Binder mutations against a Megamimivirinae repeat protein

The site on this Megamimivirinae repeat protein poses a mixed chemical problem: leucines and isoleucines from helix and strand lie beside acidic and polar groups. A binder must cover greasy surface while compensating any polar group it takes out of water.

Target sequence: MSSVFFQISPFNYLEASSTHSRYKDFALRIVTYKEDGMHFVYLPEVTIDELSILASILQAKILPNISNYRYLFY

Starting 76-residue minibinder: EISMTEEEMQEIIDEITEQAKAKGGSKSKTALLIGIIEVIFTILLAESAGKSADPKVSVGEDENGNPAPVVEAEIN

Structure prediction before any mutation:
Amino acid sequence: MSSVFFQISPFNYLEASSTHSRYKDFALRIVTYKEDGMHFVYLPEVTIDELSILASILQAKILPNISNYRYLFY
Amino acid sequence: EISMTEEEMQEIIDEITEQAKAKGGSKSKTALLIGIIEVIFTILLAESAGKSADPKVSVGEDENGNPAPVVEAEIN
Repeated sequence: MSSVFFQISPFNYLEASSTHSRYKDFALRIVTYKEDGMHFVYLPEVTIDELSILASILQAKILPNISNYRYLFY
Repeated sequence: EISMTEEEMQEIIDEITEQAKAKGGSKSKTALLIGIIEVIFTILLAESAGKSADPKVSVGEDENGNPAPVVEAEIN
């Protein structure tokens, strides 16, 4: 079971976490840190293959000039 | 200033489409992935301008009129 965080910006993250035992499914949410606390936007579940696509695009195309991409495994 | 051109965005859309197709994904799943990437872009643009983005998920329609999730963000 694992969770992955992608730092989008200092206060915004894309979190992919294991949601249940139904093989290869991950809950996505956008986590935003604001002055009044954390805010979540829950996205549809994705398969591990779809998550792999997102990670590949984020690492290669979008974030190389903005921030180092981070993985948190749990 | 972030310099992301229309050509770079199209390359990303094409890459997502190709990888999703190779994994047996549907058009609505491909559109979802593209929407998520566009929201991330919107967040990055807002941050570079000293603003914030407000991501949202709603229910829209795909090409066939079926319910499908729509991911978008508003810059404030």

All structures and binding outcomes here are computational estimates, and none has been measured. Mutations always refer to the binder, and each mutant is built from and compared with the working design, the best so far.

1. Problem: Make a call on E1S: keep, cut, or indifferent? Solution: Indifferent; predicted binding is flat. Neither glutamate nor serine makes steady target contact from this terminal loop, which probably explains why the charge matters little. The working design is unchanged.

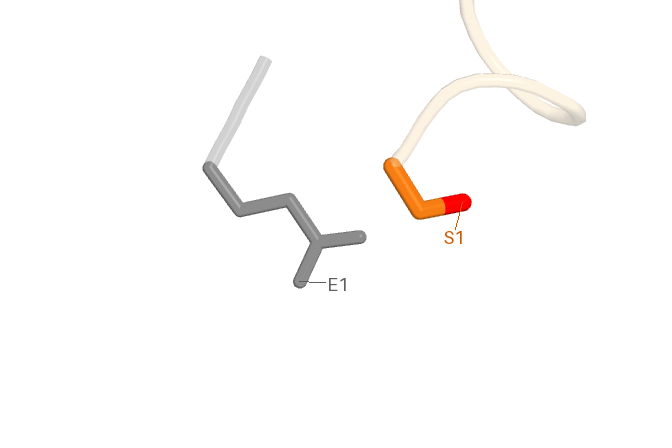
E1S, with the old binder laid onto the new pose, shows the old side chain gray and the new orange; target residues, blue in close-ups, are too distant to appear. Each close-up shows one of several predicted models, with close polar atoms joined by dashes; only those that persist from model to model count as bonds in the text.

2. Problem: True or false: I37Q+I40Y+D54R would boost predicted affinity. Solution: False; it goes down sharply. Helix 2 residues I37 and I40 originally meet a hydrophobic patch around target L58, while strand residue D54 grazes target K34. The mutant has no reliable pose. Burying polar groups in that patch may be costly, but no mutation can be blamed alone.

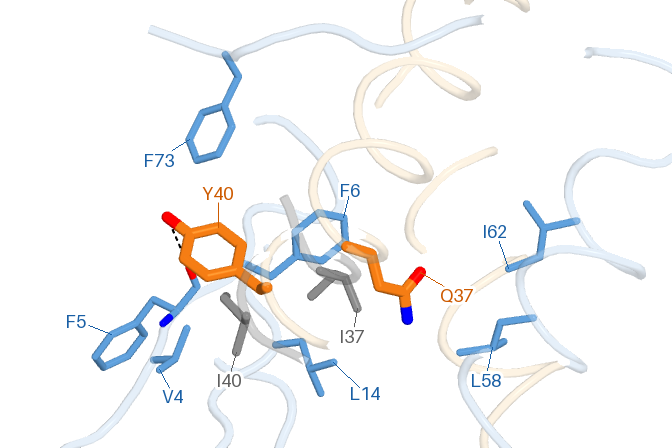
I37Q+I40Y near target L14, L58 and I62, with the old binder laid onto the new pose.

3. Problem: True or false: A20E+I40F+D54Y makes a weaker binder. Solution: True, it is predicted to become weaker. A20 on helix 1 originally brushes target I53, and I40 rests against target I8 and L58. Added charge and aromatic bulk may fit poorly, though the new contacts are uncertain.

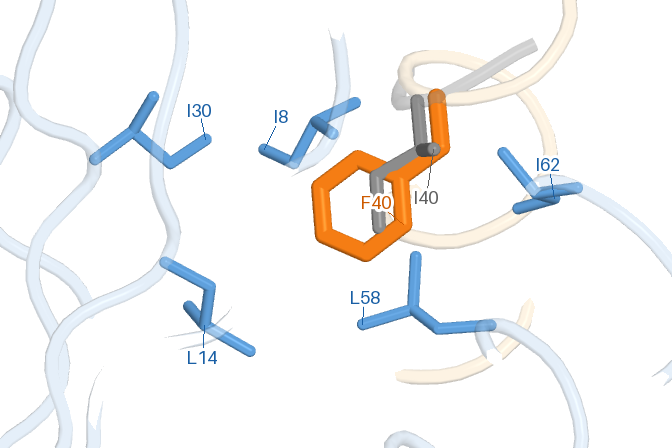
I40F among target I8, L14, I30, L58 and I62.

4. Problem: Determine whether binding rises after K23S. Solution: No, predicted binding stays flat. K23 on helix 1 forms a salt bridge with target D49, whereas serine only skims target I53. The bridge from binder K29 to target E50 also disappears, suggesting that these charge pairs contribute little here. The working design retains K23.

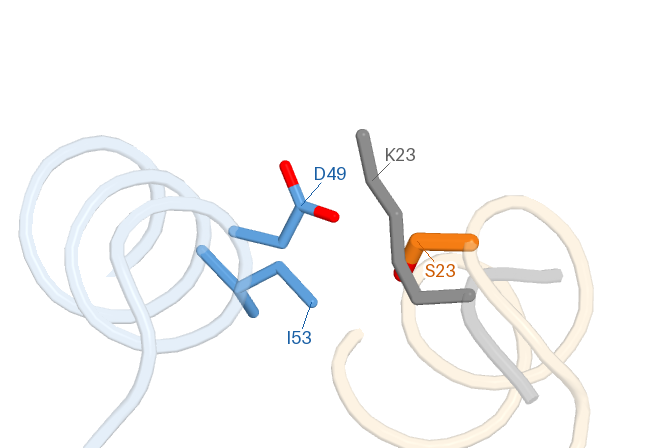
K23S beside target D49 and I53.

5. Problem: Is the E15D mutant predicted to strengthen or weaken binding? Solution: Neither; predicted binding stays about the same. Both acids lie against target I57 from helix 1, so the shorter side chain apparently suffices. E15 stays.

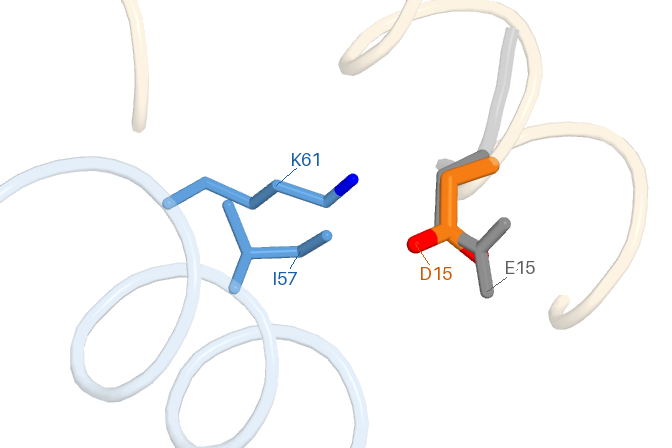
E15D beside target I57 and K61.

6. Problem: Make a call on A20R+K29W+L33R: keep, cut, or indifferent? Solution: Cut; predicted binding worsens greatly. On helix 2, K29 originally pairs with target E50, and L33 nestles among target E50, I53 and L54. No dependable pose emerges, but tryptophan cannot form a salt bridge, and the arginines may force charge against nonpolar surface.

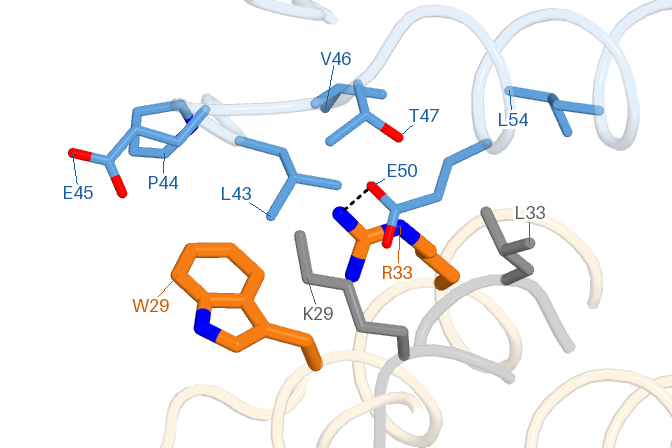
K29W+L33R near target L43, P44, E45, E50 and L54.

7. Problem: True or false: K29Y+I37W+I40Y would boost affinity. Solution: False; computed affinity drops steeply. Binder I37 originally fits among target L54, I57, L58 and I62, with binder I40 alongside. Large rings may crowd this patch while K29Y removes a charge pair, although the mutant's placement is unresolved.

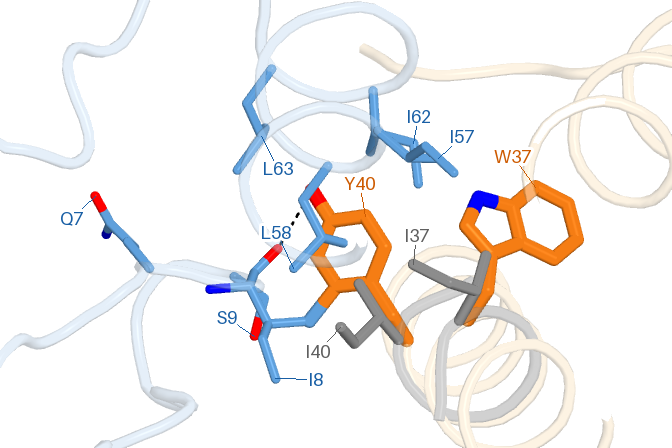
I37W+I40Y near target I8, I57, L58 and I62.

8. Problem: True or false: I16L+K23H+P55F makes a weaker binder. Solution: True, modelled binding weakens. In the working design, helix 1 residue I16 touches target I53 and I57, K23 pairs with target D49, and strand residue P55 meets target I30 and V41. Altered packing or loss of proline's rigidity could matter, but without a trustworthy pose the cause stays open.

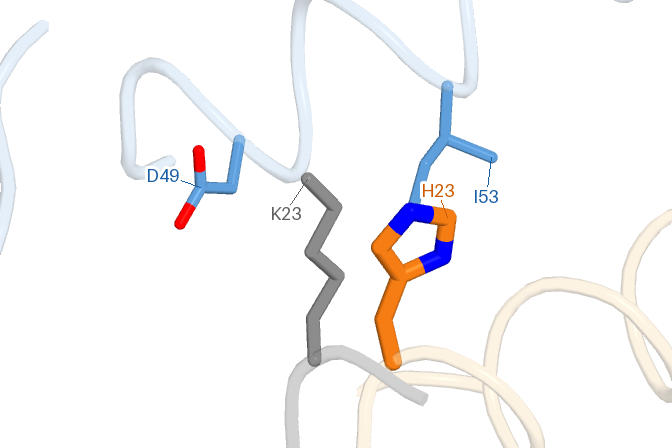
K23H beside target D49 and I53.

9. Problem: Determine whether binding rises after L33Y+I40K+P55N. Solution: No, predicted binding falls a long way. Each original residue touches hydrophobic target surface. Lysine would be expensive to bury beside target I8 and L58, and tyrosine and asparagine add further polarity. This remains inference, since the mutant cannot be placed with confidence.

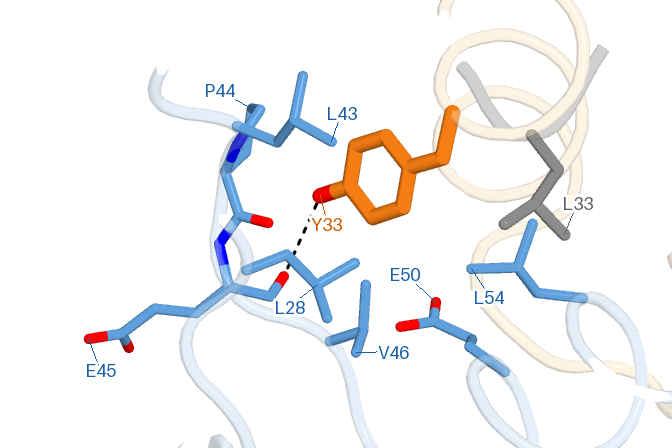
L33Y near target L28, L43, P44, E50 and L54.

10. Problem: Is the Q19H+A20T+P55D mutant predicted to strengthen or weaken binding? Solution: It is predicted to weaken it. Q19 and A20 originally face target I53 from helix 1. The new arrangement is uncertain, but branched threonine may crowd that spot, and aspartate may suit target I30 and V41 less well than proline does.

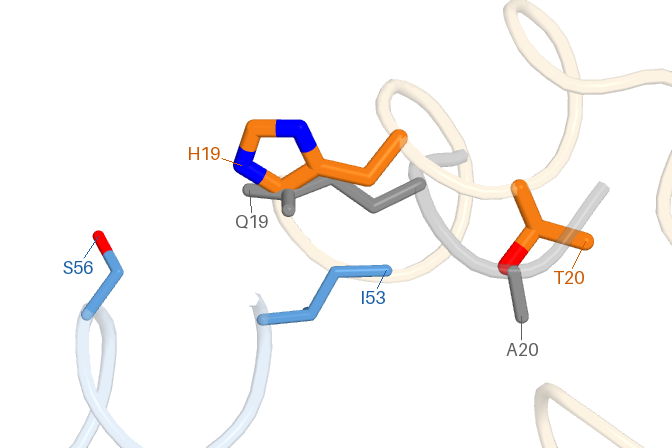
Q19H+A20T beside target I53 and S56.

11. Problem: Make a call on I36D+I40W+L44W: keep, cut, or indifferent? Solution: Cut; computed binding worsens severely. These positions line one face of helix 2, with I36 against target L43 and L54, and I40 and L44 sharing target I8. An acid and two bulky rings plausibly disrupt this greasy stripe, and no convincing pose remains.

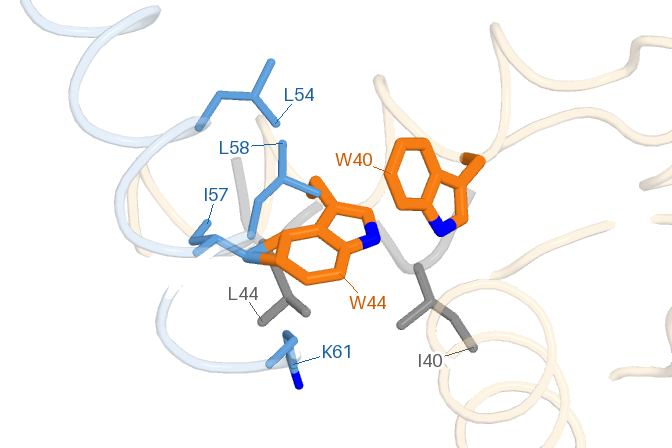
I40W+L44W near target L54, I57, L58 and K61, with the old binder laid onto the new pose.

12. Problem: True or false: K29R would boost affinity. Solution: True, predicted affinity goes up greatly. Arginine preserves the salt bridge from helix 2 to target E50 and adds a hydrogen bond to the backbone of target E45. Its longer reach and branched guanidinium group can serve both partners, which likely explains the gain, although packing elsewhere also changes. This mutant becomes the working design.

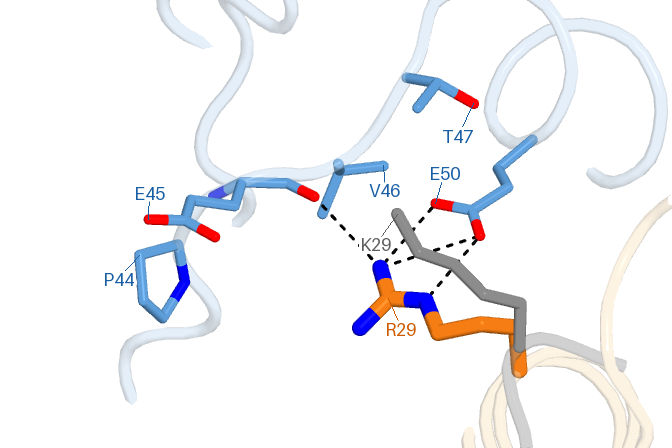
K29R with target P44, E45, V46, T47 and E50.

13. Problem: True or false: E1S+I2F+G25L makes a weaker binder. Solution: False; its predicted binding barely shifts. Binder positions 1 and 2 still lack steady contact, while loop residue L25 reaches target E50, which glycine does not. Packing gains and losses elsewhere may cancel. The working design is unchanged.

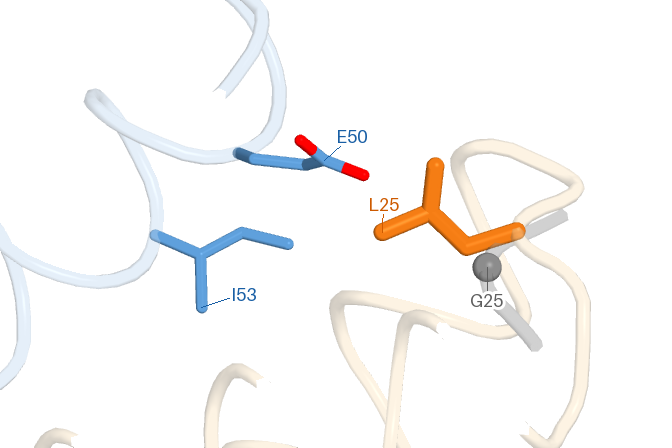
G25L beside target E50 and I53.

14. Problem: Determine whether binding rises after R29E+I40V+I43Y. Solution: No, modelled binding falls sharply. Binder E29 loses the backbone hydrogen bond and salt bridge, and sets negative charge beside target E50. Further along helix 2, V40 keeps target I8 but loses L14, and Y43 trades target I8 for I30 as the pose shifts. Repulsion is a likely contributor, though it is not tested alone.

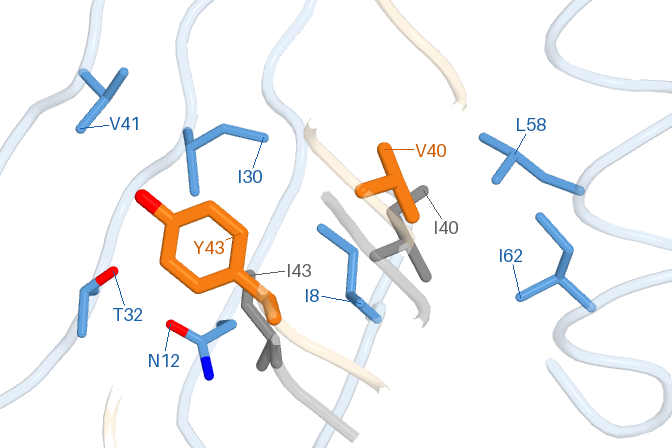
I40V+I43Y near target I8, N12, I30 and L58.

15. Problem: Is the E1S+G25L+V39A mutant predicted to strengthen or weaken binding? Solution: It is predicted to strengthen it. Binder S1 has no steady partner, and L25 again meets target E50. On helix 2, V39 rests on target I30, whereas A39 only grazes target L43; the pose shifts, and binder I40 takes over the contact with I30. Comparison with mutant 13 suggests that alanine lets the helix settle differently, though that mutant also carries I2F. All three mutations enter the working design.

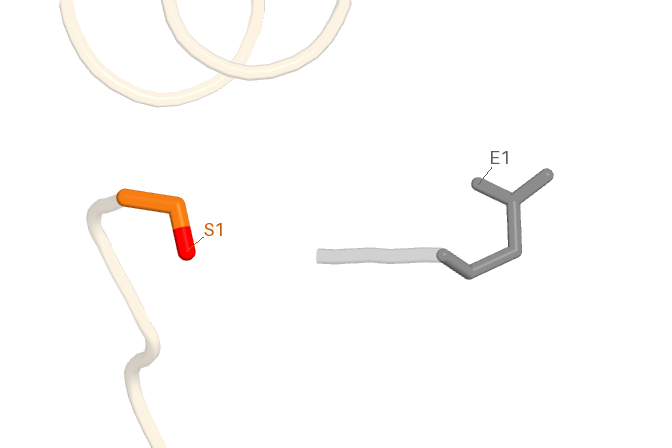
E1S, with the old binder laid onto the new pose and no target residue near enough to draw.

16. Problem: Make a call on I2F+E18R+D54M: keep, cut, or indifferent? Solution: Keep; predicted binding improves. Loop residue F2 reaches target I62, unlike I2 or the F2 of mutant 13. Strand residue M54 lies against target V41, which aspartate only brushes. Position 18 on helix 1 has no steady contact either way. Wider hydrophobic coverage probably helps, as binder I37 and I40 also gain target L58, but the credit cannot be divided. All three are carried forward.

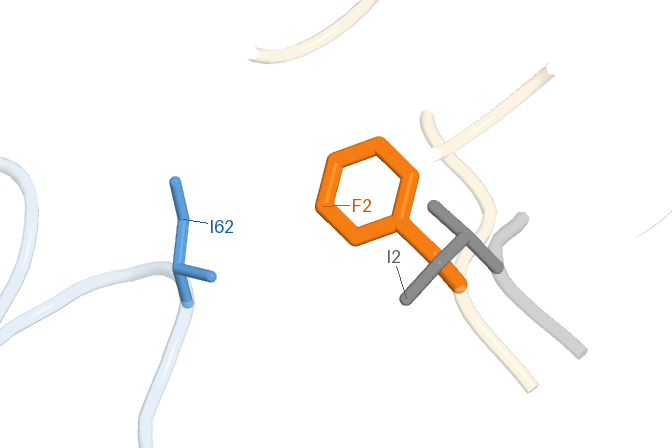
I2F beside target I62.

The best design overall is mutant 16, which carries E1S+I2F+E18R+G25L+K29R+V39A+D54M and is predicted to bind far better than the start.

Final sequence: SFSMTEEEMQEIIDEITRQAKAKGLSKSRTALLIGIIEAIFTILLAESAGKSAMPKVSVGEDENGNPAPVVEAEIN

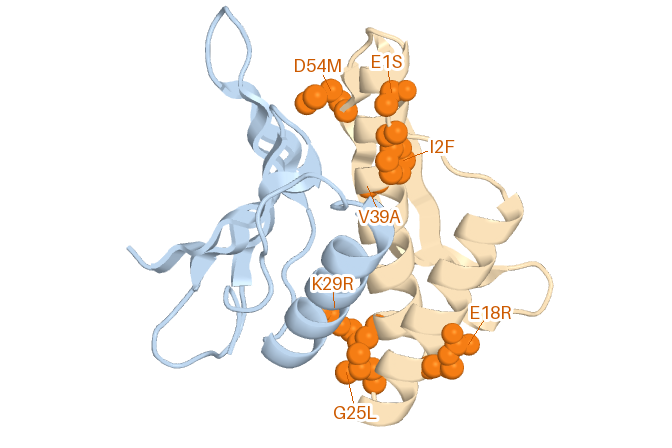
The whole final complex, with the target pale blue, the binder pale orange and side chains that differ from the start as orange spheres.

The predictions favor an aliphatic face on binder helix 2, where L33, I36, I37, I40 and L44 cover target I8, I30, L54, I57 and L58. Polar anchors flank it: binder E47 hydrogen-bonds to target S9 and N12, and arginine at 29, the only individually demonstrated gain, engages target E50 and the E45 backbone. In combination, they also favor a small residue at binder position 39 and hydrophobic side chains at 2, 25 and 54, while positions 1, 15 and 23 tolerate the mutations tried. Judging from combined mutants, the things to avoid are an acid at 29, charged, polar or bulky aromatic residues at 33, 36, 37 and 40, and possibly replacement of P55.